# A nanobody against the TipAS antibiotic-recognition domain

The target is a TipAS antibiotic-recognition domain-containing protein from Calidithermus.

Target sequence: MKPLDELFREAGEAHHRAFAHAGGDDPQWPRWYAEYLHPRLQAYARRPLGREELAEWLARMGREVQGPGWPAQYARRFSEEYGRE

Starting nanobody, numbered sequentially: QVQLQESGGGLVQAGGSLRLSCAASGSIYDYYYMGWYRQAPGKQRELVAVIEDDEIEYADSVKGRFTISRDNAKNTVYLQMDSLRPEDTAVYYCNALSWDDPNKAYWGQGTQVTVSS

Predicted structure:
């Protein structure tokens, strides 16, 4: 099972490729990421996560997380809030 | 704020060569992924070449003629364009994926490459 920060990096790379033709802008990025991550994040969570819950969490992360290295920061936040203890 | 600056574009005859450069500036930690896209009049922006660590991908239309490379010490990516054809005429854009925001990629303003017959 890959490190969670690597999974978020992978999602970032996939998002960029999907929106390169549109100039990189995606106002609905939390929904896009939630679709990508939903099947991939279940093993890291203590309980099943829905796509809508994940999209809402991602939107909140976009508002709350500041500073460098968003994949590692999101991985830490996800583990704190949803991770298996 | 990160800025990308392309240089090296211009007018060249078919069969000629150009070398594009893209220097990144500003307060950014790391470019994980850098590359070149192009947009010809009336067409969508298309991938030309991308470099991710040691892995390189080229569009089929440029394989064997274009070479992407990166100088990590200078935070600069290059596109060597050989055997240029009129259909390579386009605005070439440098692109970088930043790790400071999940919905943020950086694009240069573009540099015009014009290949005459």
């Amino acid at each position: 099972m890959k490190p969670l920060d690597e999974l978020f990096r992978e999602a970032g790379e996939a998002h960029h490729r999907a929106f390169a033709h549109a100039g990189g802008d995606d106002p609905q990025w939390p929904r896009w990421y939630a679709e990508y991550l939903h099947p991939r994040l279940q093993a890291y969570a203590r309980r099943p996560l829905g796509r809508e819950e994940l999209a809402e969490w991602l939107a909140r992360m976009g508002r709350e997380v500041q500073g460098p290295g968003w994949p590692a920061q999101y991985a830490r936040r996800f583990s704190e809030e949803y991770g298996r203890e | 704020q990160v800025q990308l600056q392309e240089s090296g574009g211009g007018l060249v005859q078919a069969g000629g060569s150009l070398r594009l450069s893209c220097a990144a500036s500003g307060s950014i930690y790391d470019y994980y992924y850098m590359g070149w896209y192009r947009q010809a009049p009336g067409k969508q922006r298309e991938l030309v070449a991308v470099i991710e660590d040691d892995e390189i991908e080229y569009a089929d239309s440029v394989k064997g003629r274009f070479t992407i490379s990166r100088d990590n010490a200078k935070n600069t990516v290059y596109l060597q364009m050989d055997s240029l054809r009129p259909e390579d005429t386009a605005v070439y854009y440098c692109n970088a994926l930043s790790w400071d925001d999940p919905n943020k990629a950086y694009w240069g303003q573009g540099t015009q490459v014009t290949v005459s017959s």

Every structure and every effect on binding here is a computational prediction, not a measurement.

## The CDR3 loop and CDR1

Q: Should Y29S+W99K+P102F go into an affinity-maturation round?

A: No; it is predicted to undermine binding. In the starting design, our template, binder Y29 rests on target P68, and binder W99 lies against target R9, W70 and P71. Binder P102 sits among the target's aromatic W29, Y33, W70 and Y74. The candidate cannot be placed reliably, perhaps because it disturbs all these ring contacts at once.

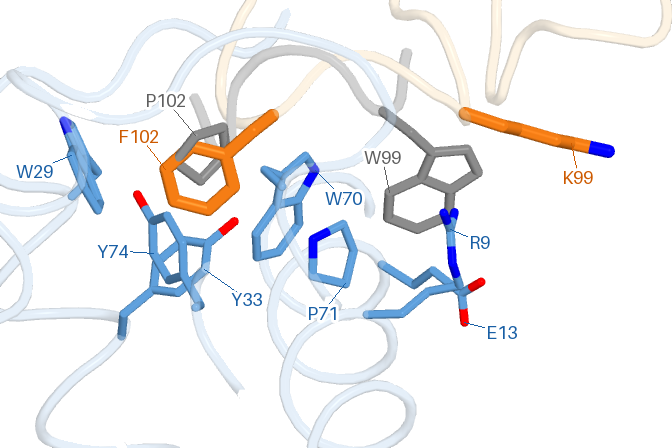
P102F and W99K near target R9, W29, Y33 and W70, with old side chains gray, new ones orange and target residues blue. Throughout, dashed lines are the polar contacts of just the one model drawn; the text counts only contacts that most of the models share.

Q: Does binding survive Y32L intact?

A: Yes, it is predicted to stay about the same. The binder's tyrosine has no consistent partner, while leucine touches target R9. That contact apparently adds little, and the template stays.

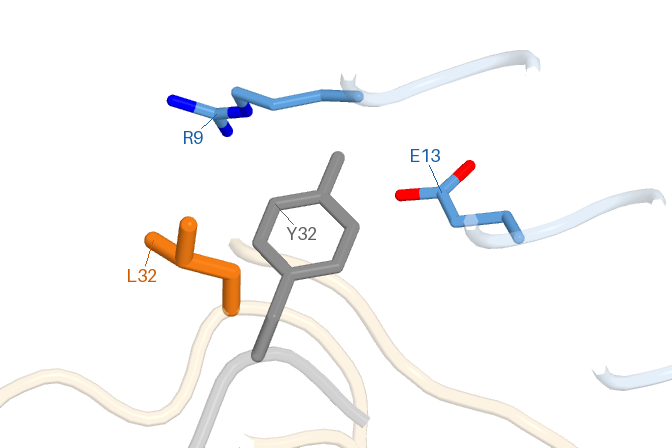
Y32L beside target R9 and E13.

Q: Is N95V+P102I a help, a hindrance, or neither?

A: A large hindrance, by prediction, with no dependable binding position. Valine cannot make binder N95's side-chain hydrogen bond to target H16. Isoleucine lacks the ring that stiffens the loop where binder P102 meets the target's aromatics. Either loss could be responsible.

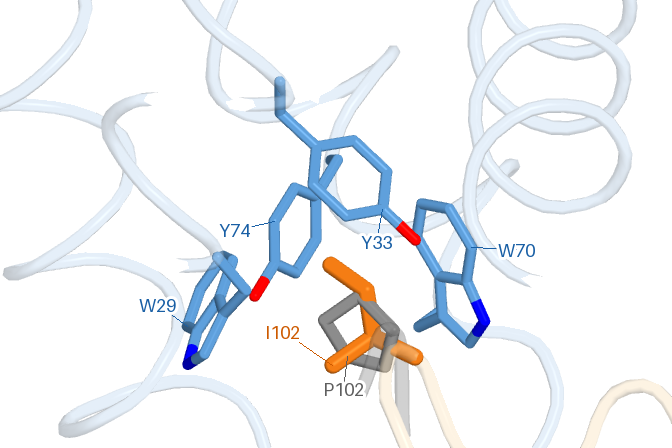
P102I with target W29, Y33, W70 and Y74.

Q: Is the L97I variant a weaker or stronger partner for the target?

A: Stronger, the prediction says, and it becomes the template. The binder's leucine touches target E13 and H16, whereas isoleucine keeps only H16, so the contacts do not explain the gain. Isoleucine branches nearer the backbone, which may steady the start of CDR3.

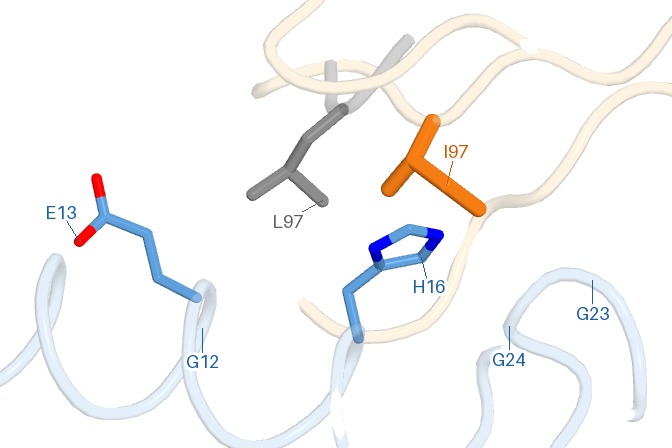
L97I near target E13, H16, G23 and G24.

Q: True or false: Y33K+N103I+A105V would cost the binder some of its binding.

A: True; the predicted loss is large, and no credible complex emerges. In the template, binder Y33 leans on target H16. Binder N103 touches target W29 and hydrogen-bonds to the target's D26 backbone, which isoleucine's side chain cannot do. Binder A105 grazes target G23 and D25, where valine may be too bulky.

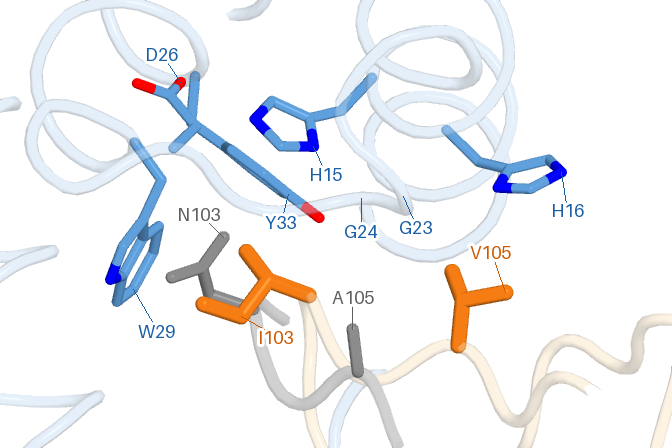
N103I and A105V near target G23, D26 and W29.

Q: Does Y33I+D100E+P102K deserve a place in affinity maturation?

A: No; predicted binding falls. Binder I33 still touches target H16, and E100, like the aspartate before it, only brushes the loop around target G67. Binder K102 hydrogen-bonds to target Y74 but gives up proline's packing on target W29 and Y74. Binder W99 also loses target R9 and its backbone bond to G69. New hydrogen bonds from binder N103 apparently do not compensate.

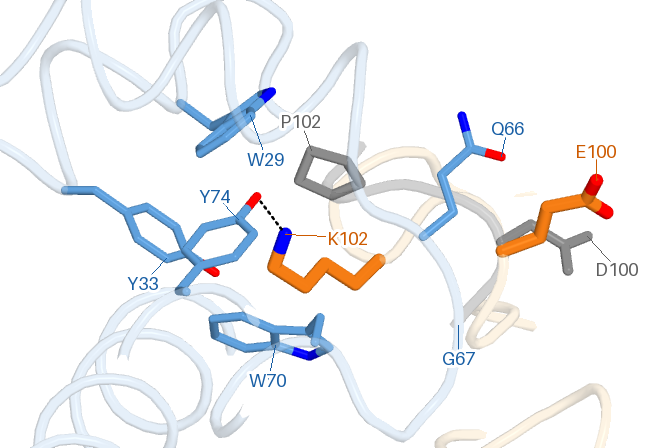
P102K and D100E near target W29, G67, W70 and Y74, with the old binder laid onto the new pose.

## Contacts around target H16 and G24

Q: Does binding come through Y32F+D101L+K104G intact?

A: Yes, and it is predicted to improve, making this the template. Binder Y32, which touches target H16 in the outgoing template, loses that contact as phenylalanine. Binder D101 only skims target W70, while L101 bonds through its backbone to target H16. Binder K104 has no regular partner, but G104 forms a backbone bond with target G24.

Binder I97 also gains target G23 and G24, although binder W99 loses its bonds to the backbones of target G69 and W70. Glycine may let the loop settle closer, but no single replacement can take the credit.

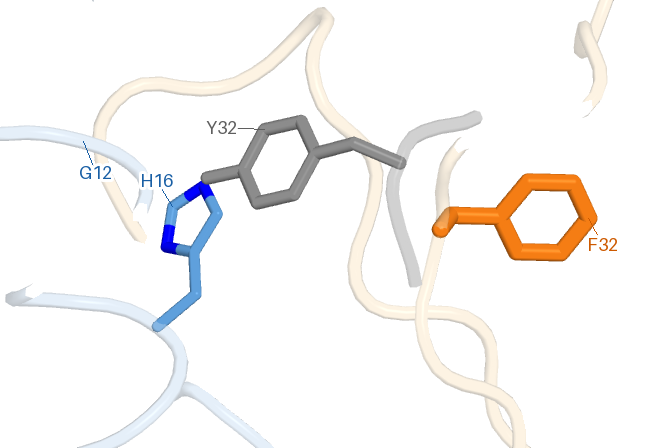
Y32F with target G12 and H16.

Q: What is your verdict on I97L: help, hindrance or neither?

A: A predicted hindrance. Binder I97 now spans target H16, A20, G23 and G24, and leucine reaches only H16. Isoleucine is thus favored in two different templates, suggesting that shape matters here, since the two side chains are equal in size.

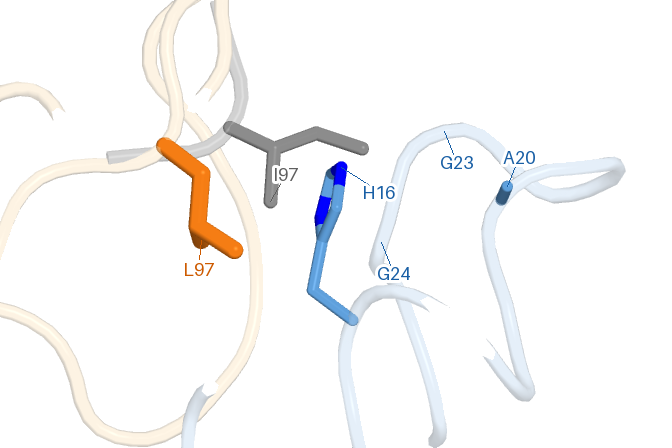
I97L against target H16, A20, G23 and G24.

Q: Does Y33V+S98G+D100W make a weaker or stronger partner?

A: Much weaker, as modelled. Binder Y33 lies on target R17 and A20, and the shorter valine holds neither. Binder G98 turns serine's glancing contact with target H16 into a backbone hydrogen bond, while W100 rests on target P68 just as aspartate does. Binder E52 also ends up near the like-charged target E13. Lost packing and repulsion may both contribute.

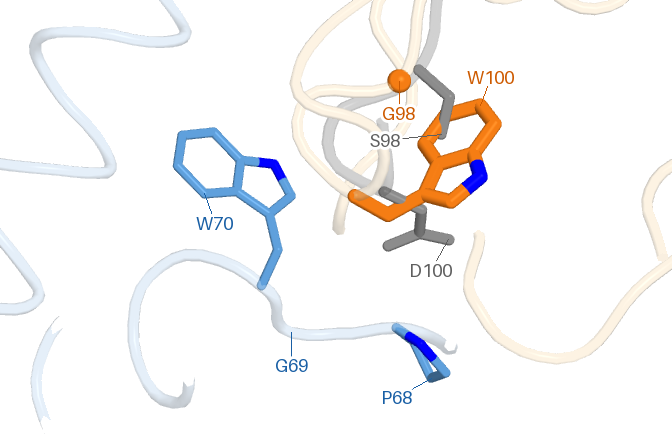
D100W and S98G near target P68, G69 and W70.

Q: True or false: A105I would cost the binder some of its grip.

A: True, and the computed cost is large. Binder A105 lightly touches target G23 and D25. Isoleucine brushes target H15, H16, F19, G24 and D25 without packing firmly, and the nanobody shifts. Binder W99 gains target W70 and P71, but binder I97 loses target G23 and G24, and binder Y33 loses target R17. There seems to be little room here.

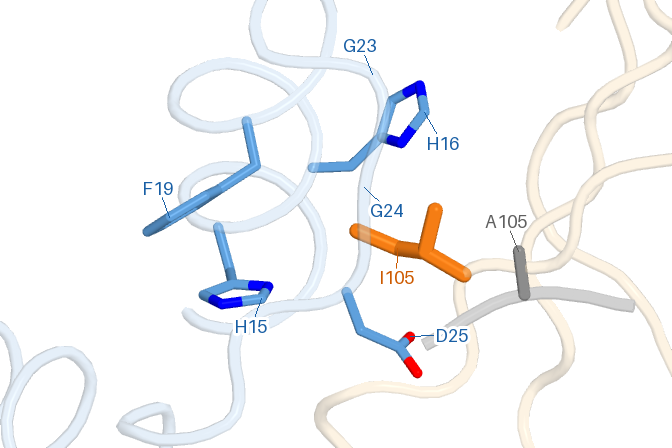
A105I among target H15, H16, F19, G24 and D25.

Q: Should Y33D+G104R go forward into affinity maturation?

A: No; it is predicted to undermine binding severely. Binder D33 loses tyrosine's contacts with target R17 and A20, despite a charge that could attract arginine. Binder R104 loses glycine's backbone bond to target G24 and finds no substitute. The nanobody shifts, plausibly because both supports go together.

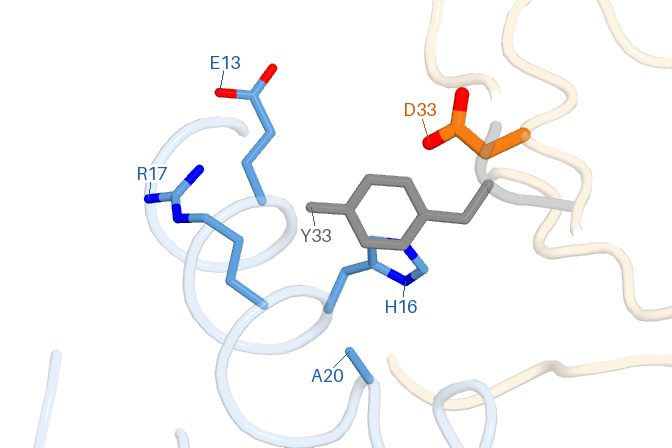
Y33D near target E13, H16, R17 and A20.

## CDR3 and CDR2 around target W29, W70 and R17

Q: Does binding survive L101T+N103H intact?

A: No, it is predicted to weaken. The backbone bond from binder position 101 moves from target H16 to W70. Binder H103 packs on and hydrogen-bonds to target W29, but loses asparagine's contacts with target H15 and D26. The compact amide may fit this spot better than a ring, though neither replacement is tested alone.

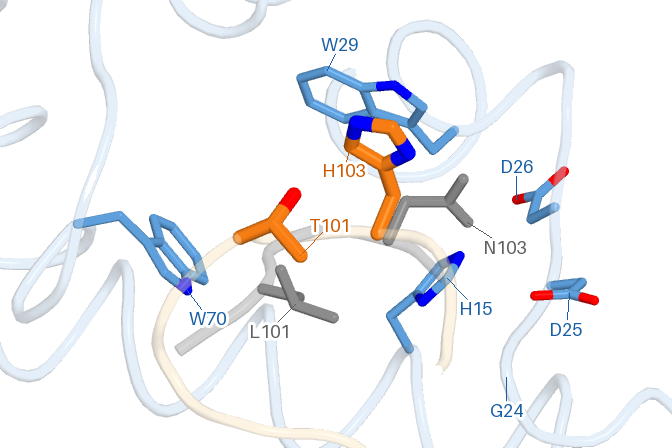
N103H and L101T near target H15, D26, W29 and W70.

Q: Would you call P102G+G104N a help, a hindrance, or neither?

A: A major predicted hindrance, leaving no trustworthy pose. Binder P102 packs on target W29 and W70, and glycine has no side chain to offer them. Binder G104 bonds to the target's G24 backbone, an approach that asparagine may obstruct. Moving the flexible residue could also reshape the loop.

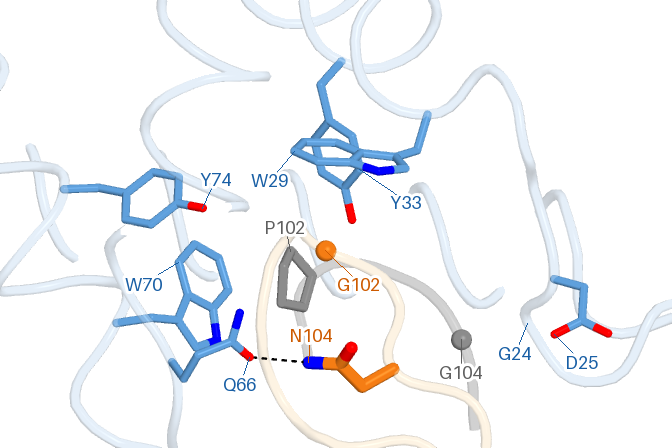
P102G and G104N near target G24, W29, Y33 and W70.

Q: Is the D100N variant a weaker or stronger partner?

A: Weaker, according to the prediction. Aspartate and asparagine both rest on target P68, so the contacts leave this unexplained. The binder's negative charge may matter in a way they do not show.

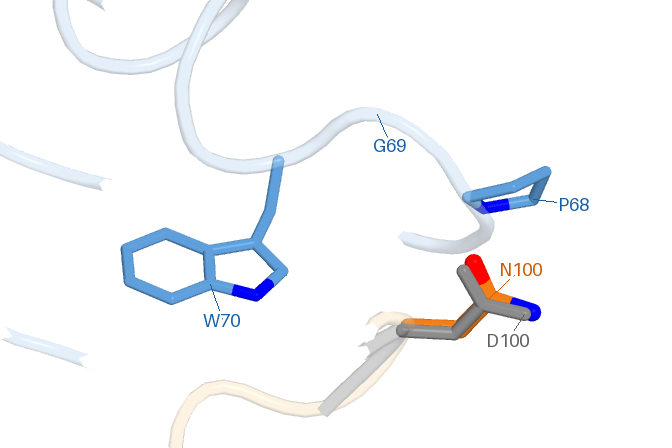
D100N beside target P68, G69 and W70.

Q: True or false: D53E+L101A would sacrifice some binding.

A: False; it gains predicted binding and becomes the template. Binder position 53 has no lasting target contact with either acid. Binder A101 switches its backbone bond from target H16 to W70, and binder W99 loses its own bond to target W70 while gaining target G12 and a backbone bond with G69.

Similar switches accompany T101 in a candidate that fares worse, so they cannot be the whole explanation. Alanine's small size may help, but a contribution from E53 remains possible.

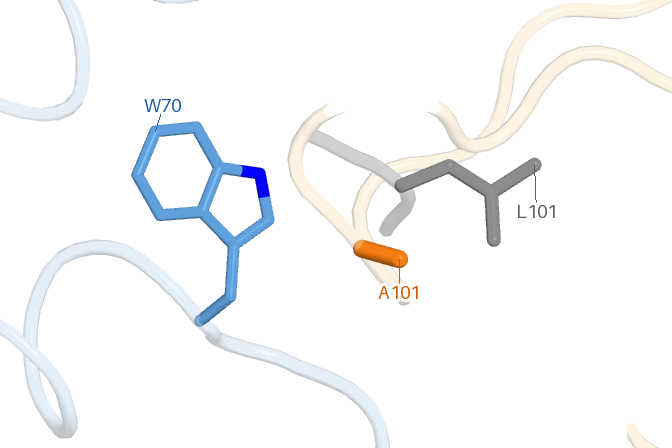
L101A next to target W70.

Q: Should E52V+S98T+A101L join the affinity-maturation round?

A: No; predicted binding drops sharply. Binder V52 still touches target R17 but cannot form glutamate's salt bridge. Binder T98 grazes target H16, where serine has no stable contact. Binder L101 returns its backbone bond from target W70 to H16, and binder W99 loses target G12 and G69. The missing charge pair is a plausible contributor.

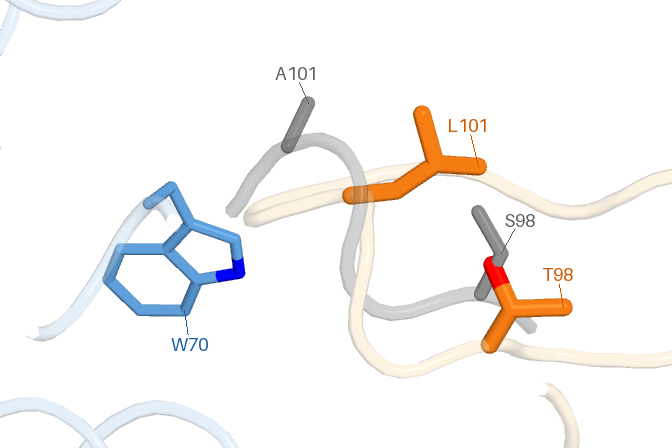
A101L and S98T near target W70.

Q: Does binding withstand N95K+N103F?

A: No, it is predicted to weaken greatly, and no convincing pose remains. Binder N95 hydrogen-bonds to the target's G23 backbone, while binder N103 lies against target W29. Both replacements are larger and may crowd these close contacts.

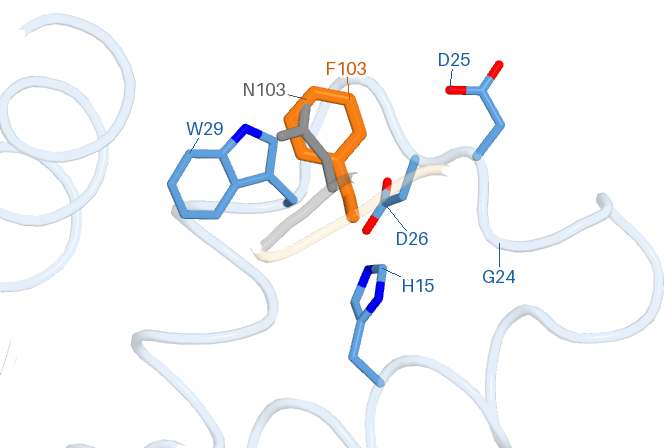
N103F near target H15, G24, D26 and W29.

## What the target wants

The best design carries Y32F+D53E+L97I+D101A+K104G. It ranks far above the start, with a confidently predicted interface.

Final sequence: QVQLQESGGGLVQAGGSLRLSCAASGSIYDYFYMGWYRQAPGKQRELVAVIEEDEIEYADSVKGRFTISRDNAKNTVYLQMDSLRPEDTAVYYCNAISWDAPNGAYWGQGTQVTVSS

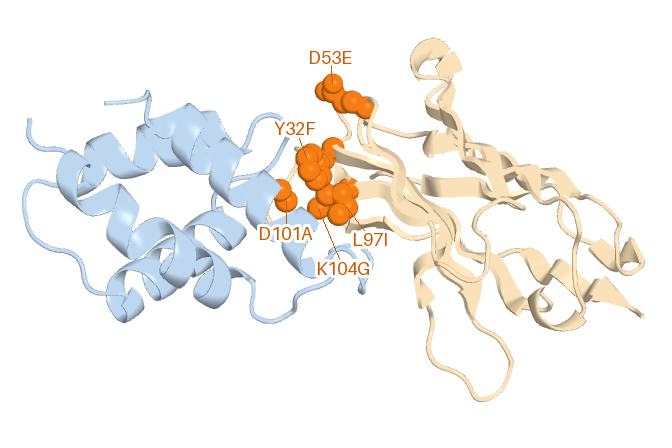
The final complex, target pale blue and binder pale orange, with side chains changed from the start as orange spheres.

The predictions favor an interface led by CDR3. Binder W99 lays a broad aromatic surface across target R9, G12, E13, W70 and P71, and binder P102 fits a compact ring among target W29, Y33, W70 and Y74. Every candidate replacing either fares worse, though always with other replacements present.

Single replacements give the clearest advice for the binder: prefer isoleucine to leucine at 97, against target H16, aspartate to asparagine at 100, and alanine to isoleucine at 105, beside target G24.

Combined replacements suggest, less firmly, keeping binder A101 and G104 small, with compact amides at N95 and N103 facing target G23 and W29. They also favor retaining binder Y33 and an acid at binder position 52 for target R17. In the final model, binder D30 adds a salt bridge to target R9, F32 covers target E13, H16 and R17, and framework Y37 and W107 flank target G23.

Above all, the predictions discourage added bulk beside the target's G23–D25 loop and the loss of ring packing around its W70.